Q: What is the target, and where does the nanobody sit on it?

A: It is an ABM domain-containing protein from Kribbella, possibly just one domain of it. The site spans two helical stretches, a strand and nearby loops. All structures and outcomes here come from computation, not experiment.

Q: Here is the target: METFEVRIAGFADVDEALAMQETVARVLCPEQEHNGPCEVPWGFSVDGPDQLVLGIYATAEKAASVVEDVRPAVEPREVTLMNGTPGRFDELADQYRIEHPAR

And the starting nanobody, numbered sequentially along its chain: QVQLQESGGGLVQAGGSLRLSCAASGRTKSIFGMGWFRQAPGKEREFVAAIEWFYGRTYDADSVKGRFAISRDNAKNTVYLQMNSLKPEDTAVYYCAASRLFRPPYAPRSYDYWGQGTQVTVSS

What does Y55H+G56P in CDR2 do in round 1?

A: It gives a predicted loss. Binder Y55 hydrogen-bonds to the target backbone at A25 and C29 and rests against C29, Q32 and W42. Histidine meets only target R26, while the proline touches Q32. Either mutation could be responsible, and neither is kept.

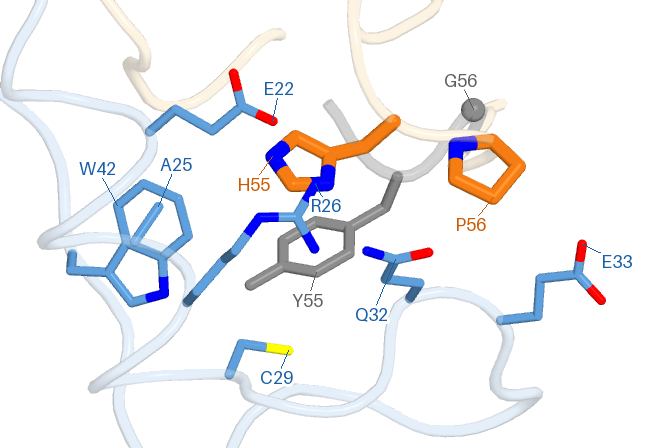
Y55H+G56P near target A25, R26, C29 and Q32, with old side chains gray, new ones orange and target residues blue. The close-ups each come from a single predicted structure, whose polar contacts are dashed; some don't hold up in repeat predictions, and the text doesn't count them.

Q: Round 2 moves to CDR3. What about L101P+F102I?

A: The prediction is about level, so the baseline stays. Proline retains leucine's contacts with target L18, F44 and S45. Isoleucine trades packing against target F44 for Q21, while its backbone still hydrogen-bonds to both.

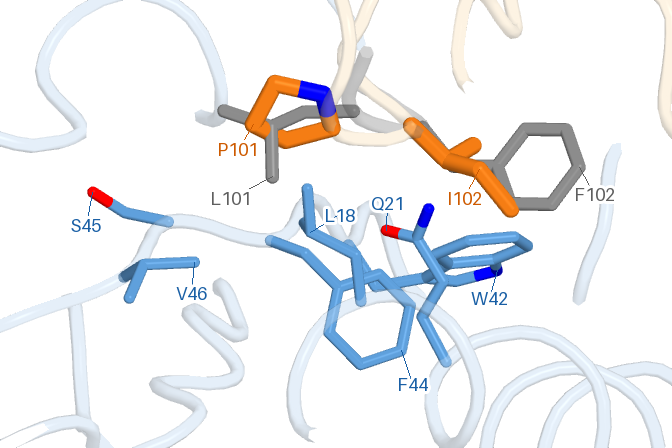
L101P+F102I beside target L18, Q21, W42 and F44.

Q: And F102L alone in round 3?

A: Predicted affinity rises, and this becomes the baseline. Leucine preserves those backbone bonds, lies against target W42 and F44, and adds contact with Q21. A flexible hydrophobic side chain may fit between helix and strand more comfortably than a rigid ring.

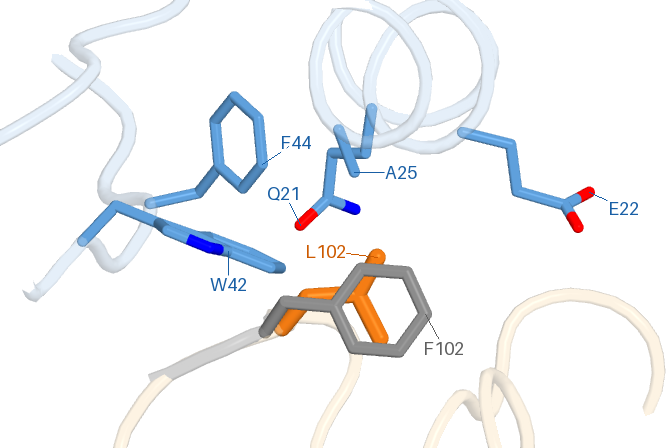
F102L among target Q21, W42 and F44.

Q: What happens with L102E in round 4?

A: A large predicted loss, so leucine stays. Glutamate keeps the backbone bonds and still touches target W42 and F44. The likely cost is burying a charge among aromatic rings, close to the target's acidic E22.

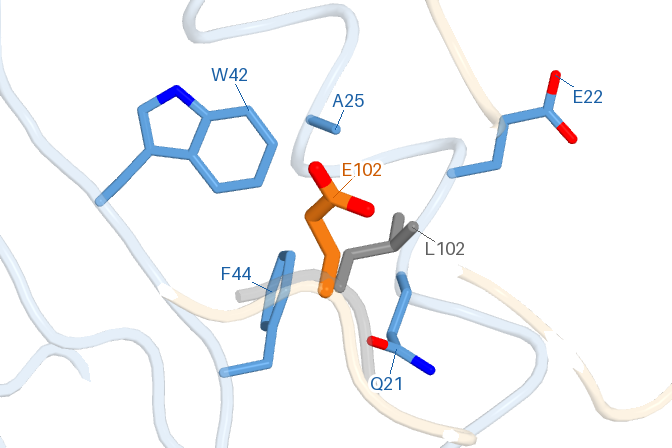
L102E with target Q21, E22, W42 and F44.

Q: Round 5 is F54L+R57K, in CDR2. How does it fare?

A: It comes out ahead in the prediction, and both mutations join the baseline. Leucine keeps contact with target E22 and R26 but leaves A25. Lysine gives up arginine's hydrogen bonds to the target backbone at H34 and G36, and only grazes E99. These contacts do not explain the gain, and neither mutation can be credited alone.

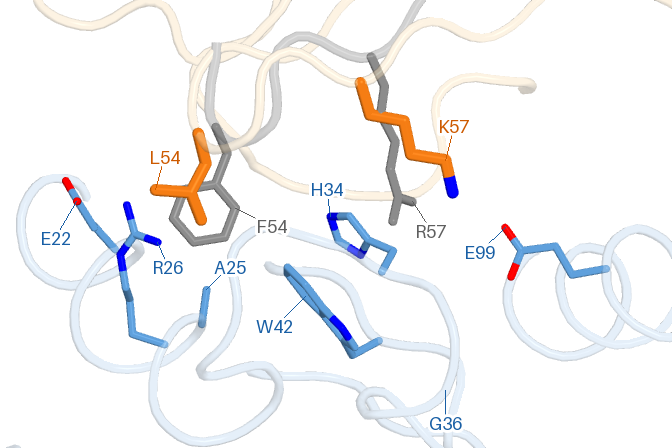
F54L+R57K with target E22, A25, R26, H34, G36 and E99.

Q: What does L102F+Y106V bring in round 6?

A: Predicted affinity falls, and the pair is dropped. Phenylalanine lacks leucine's backbone bond to target F44, while binder position 106 shifts from target I98 to E91. Round 3 makes phenylalanine a suspect, though valine may contribute.

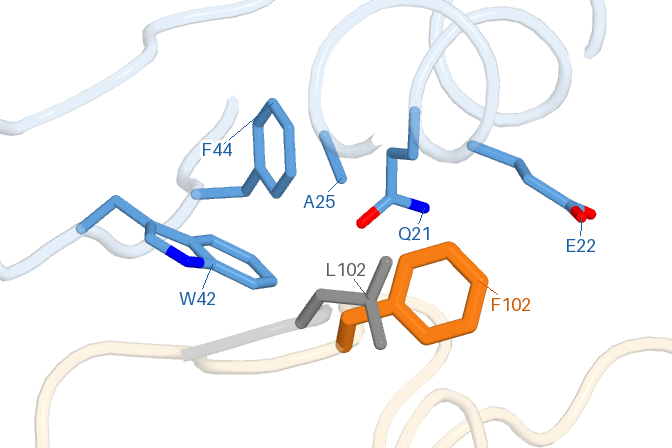
L102F beside target Q21, E22, W42 and F44.

Q: And Y55W in round 7?

A: There is no clear predicted change, so tyrosine remains. Tryptophan loses the hydrogen bond to the target's C29 backbone and the contact with E31, but reaches A25 and W42. The new packing may offset those losses.

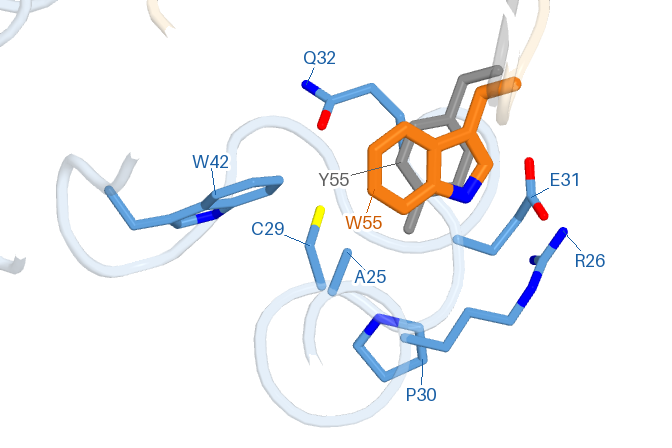
Y55W near target A25, C29, E31 and W42.

Q: How does L102T do in round 8?

A: It comes out behind in the prediction and is discarded. Threonine adds a hydrogen bond to target Q21 but no longer packs against Q21 or F44. Filling this spot with hydrocarbon appears to matter more than an extra polar bond.

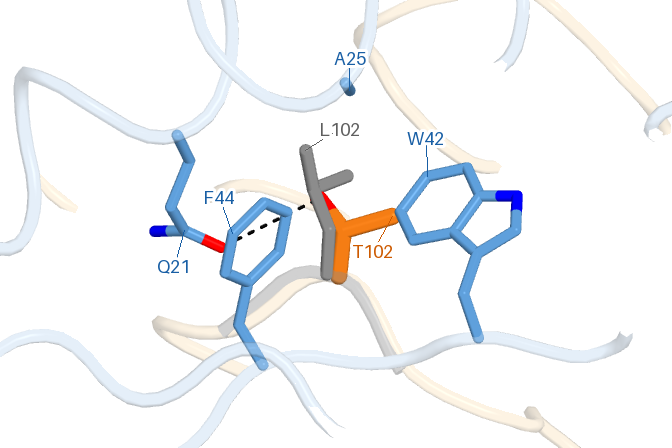
L102T among target Q21, W42 and F44.

Q: What about its neighbor, with L101F in round 9?

A: Predicted affinity holds steady, as does the baseline. The ring covers target L18, F44 and S45, as leucine does, and extends to V46 without evident benefit.

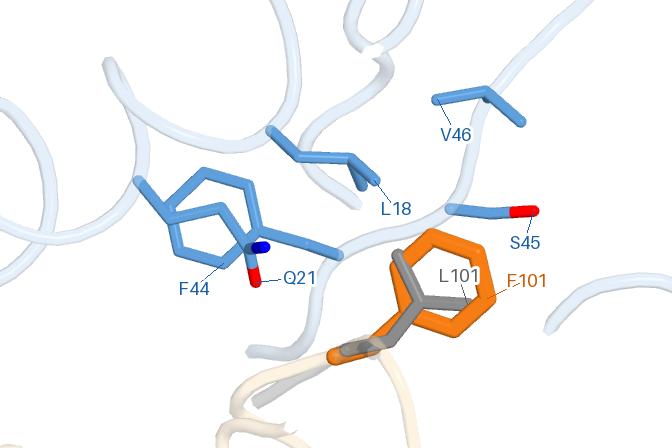
L101F against target L18, F44, S45 and V46.

Q: Round 10 combines Y55N+L101F. What follows?

A: Predicted affinity falls sharply, and neither is kept. Asparagine makes no stable contact, forfeiting tyrosine's hydrogen bond to target C29 and its packing against C29 and E31. Since L101F alone is neutral, the loss probably comes from binder position 55.

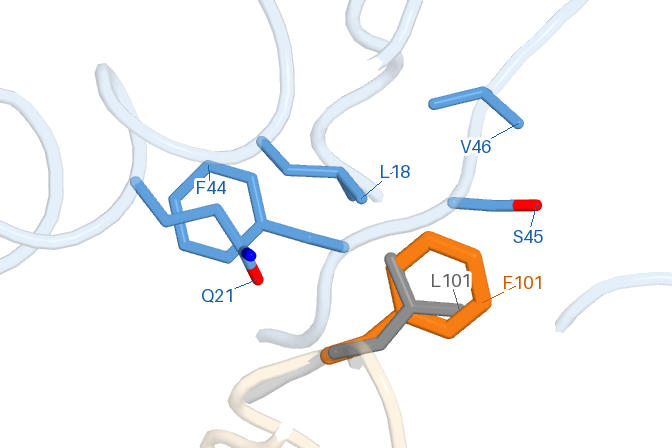
L101F near target L18, F44 and V46.

Q: What does S30L+S110N do in round 11?

A: It yields a predicted gain and becomes the baseline. In CDR1, serine has no lasting contact, whereas leucine settles against target D15, L18 and A19. In CDR3, asparagine hydrogen-bonds to target E91, which serine only brushes. Both plausibly help, but their shares are unknown.

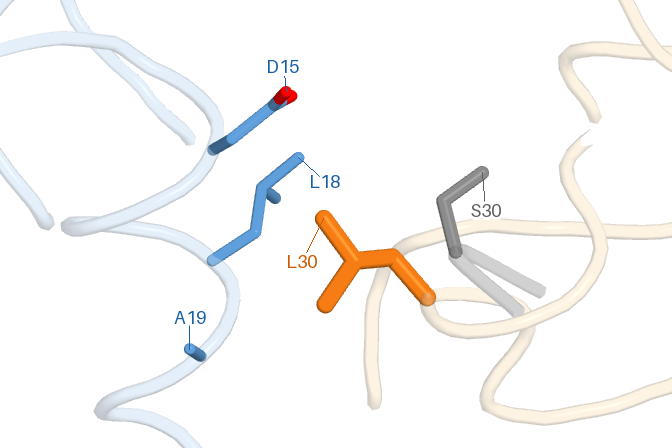
S30L beside target D15, L18 and A19.

Q: And Y55W+G56D in round 12?

A: The prediction barely moves, so neither carries forward. Tryptophan swaps hydrogen bonds to the target backbone at A25 and C29 for one at E31, and adds packing against A25 and W42. Binder position 56 has no steady contact either way.

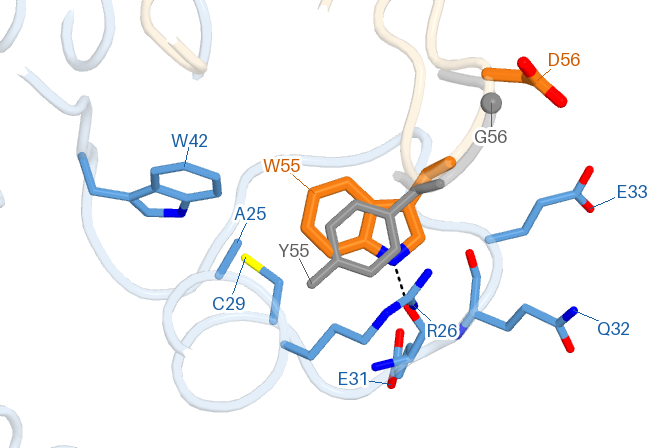
Y55W+G56D near target A25, C29, E31 and W42.

Q: Round 13 takes Y55W alone on this baseline. What happens?

A: It is a predicted tie, and tyrosine stays. Tryptophan lies against target A25, C29, Q32 and W42 without tyrosine's hydrogen bonds. Either large aromatic seems to serve.

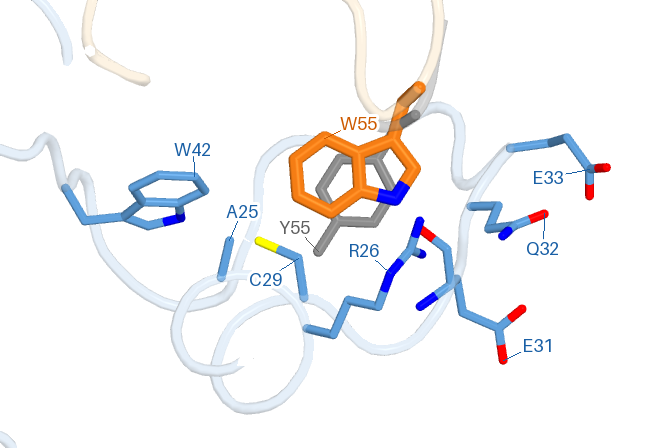
Y55W with target A25, C29, Q32 and W42.

Q: How about E52Y+R100N in round 14?

A: The pair shows a predicted loss and is set aside. Binder position 52 makes no stable contact before or after, and N100 keeps arginine's contact with target L18 and backbone bond to Q21. Neighboring contacts rearrange, but the cause is unclear.

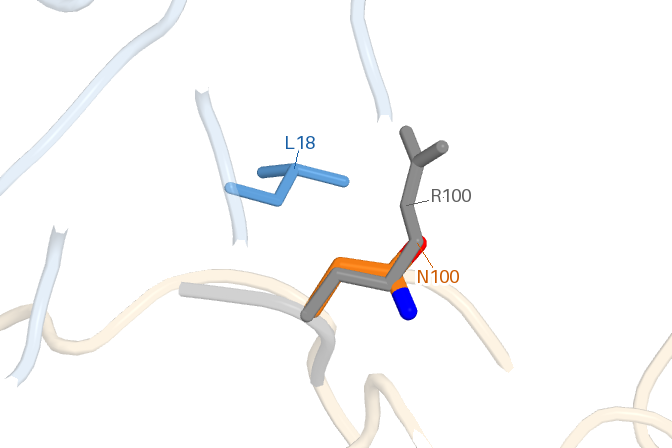
R100N beside target L18.

Q: What comes of P104N+A107L in round 15?

A: Neither a predicted gain nor a loss, so the baseline stands. Proline touches target E91, L92 and Q95, but asparagine touches only E91. Leucine also reaches E91, where alanine has no steady contact.

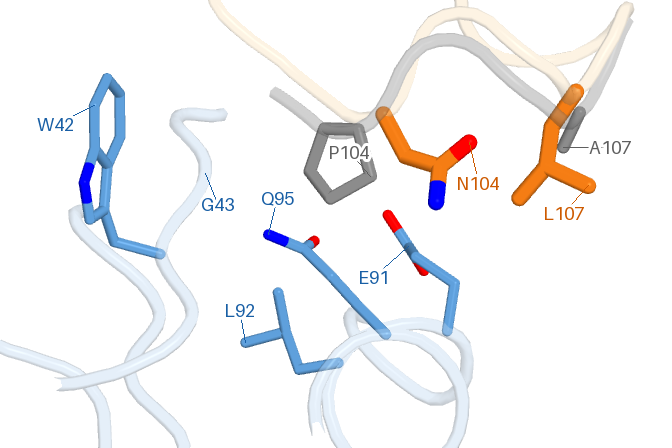
P104N+A107L near target E91, L92 and Q95.

Q: And G56D by itself in round 16?

A: Predicted affinity is essentially unchanged, and glycine remains. Neither residue engages the target consistently, which probably explains the indifference.

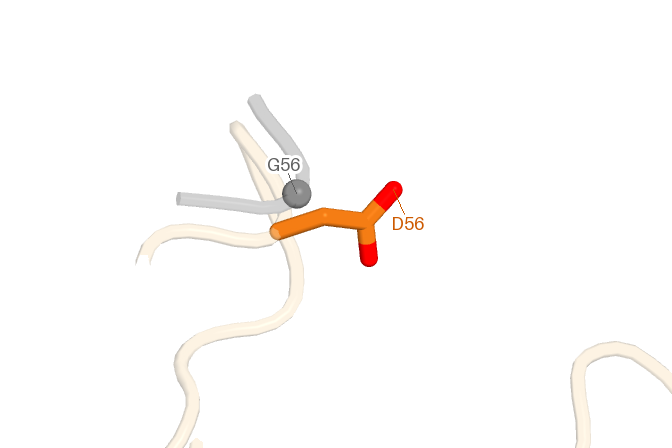
G56D, with no target residue close enough to draw.

Q: Round 17 is R103N, in CDR3. How does that go?

A: It falls behind in the prediction, so arginine stays. Asparagine loses the salt bridge to target E91, the hydrogen bond to R88's backbone and the contact with F89. Binder L102 also loses its backbone bond to target F44. Arginine's reach and charge likely tie these parts of the site together.

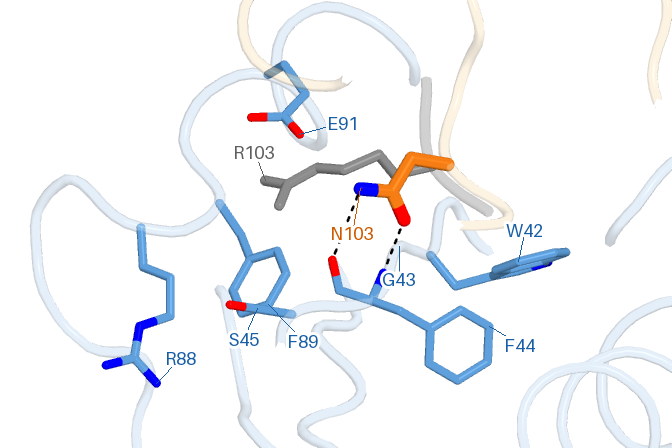
R103N among target F44, R88, F89 and E91.

Q: What about P104N alone in round 18?

A: The prediction is about even, and proline is retained. Contacts with target L92 and Q95 disappear at no clear cost, suggesting that they contribute little.

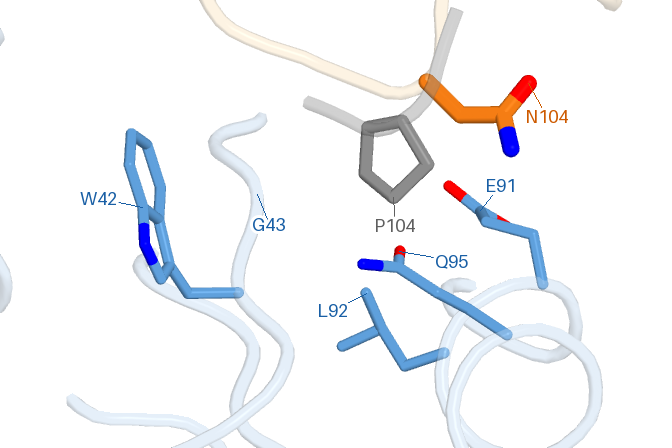
P104N beside target E91, L92 and Q95.

Q: Which design is best overall?

A: The round 11 baseline, carrying S30L+F54L+R57K+F102L+S110N. It shows a large predicted gain over the start, with a confidently modelled interface.

Its sequence is: QVQLQESGGGLVQAGGSLRLSCAASGRTKLIFGMGWFRQAPGKEREFVAAIEWLYGKTYDADSVKGRFAISRDNAKNTVYLQMNSLKPEDTAVYYCAASRLLRPPYAPRNYDYWGQGTQVTVSS

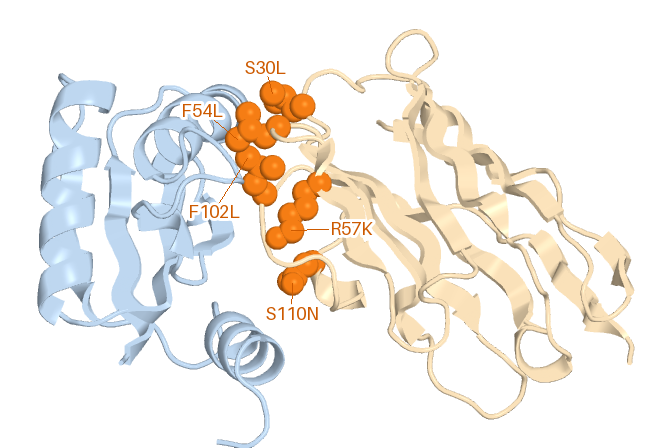
The whole final complex, with the target pale blue, the binder pale orange and side chains that differ from the start as orange spheres.

Q: What does this target want from a binder?

A: The predictions favor three anchors. One is a hydrophobic residue at binder position 102, preferably leucine, against target W42 and F44, with its backbone bonded to Q21 and F44. Another is arginine at binder 103, reaching target E91. The third is tyrosine or tryptophan at binder 55, against the target loop around C29.

They also favor binder L30 over the target's L18 and A19 together with N110 by target E91, and binder L54 together with K57, though each pair is assessed only jointly. Binder positions 101 and 104 tolerate the alternatives tried, and 56 accepts aspartate. The predictions argue against glutamate or threonine at binder 102, asparagine at 103, and smaller polar side chains at 55.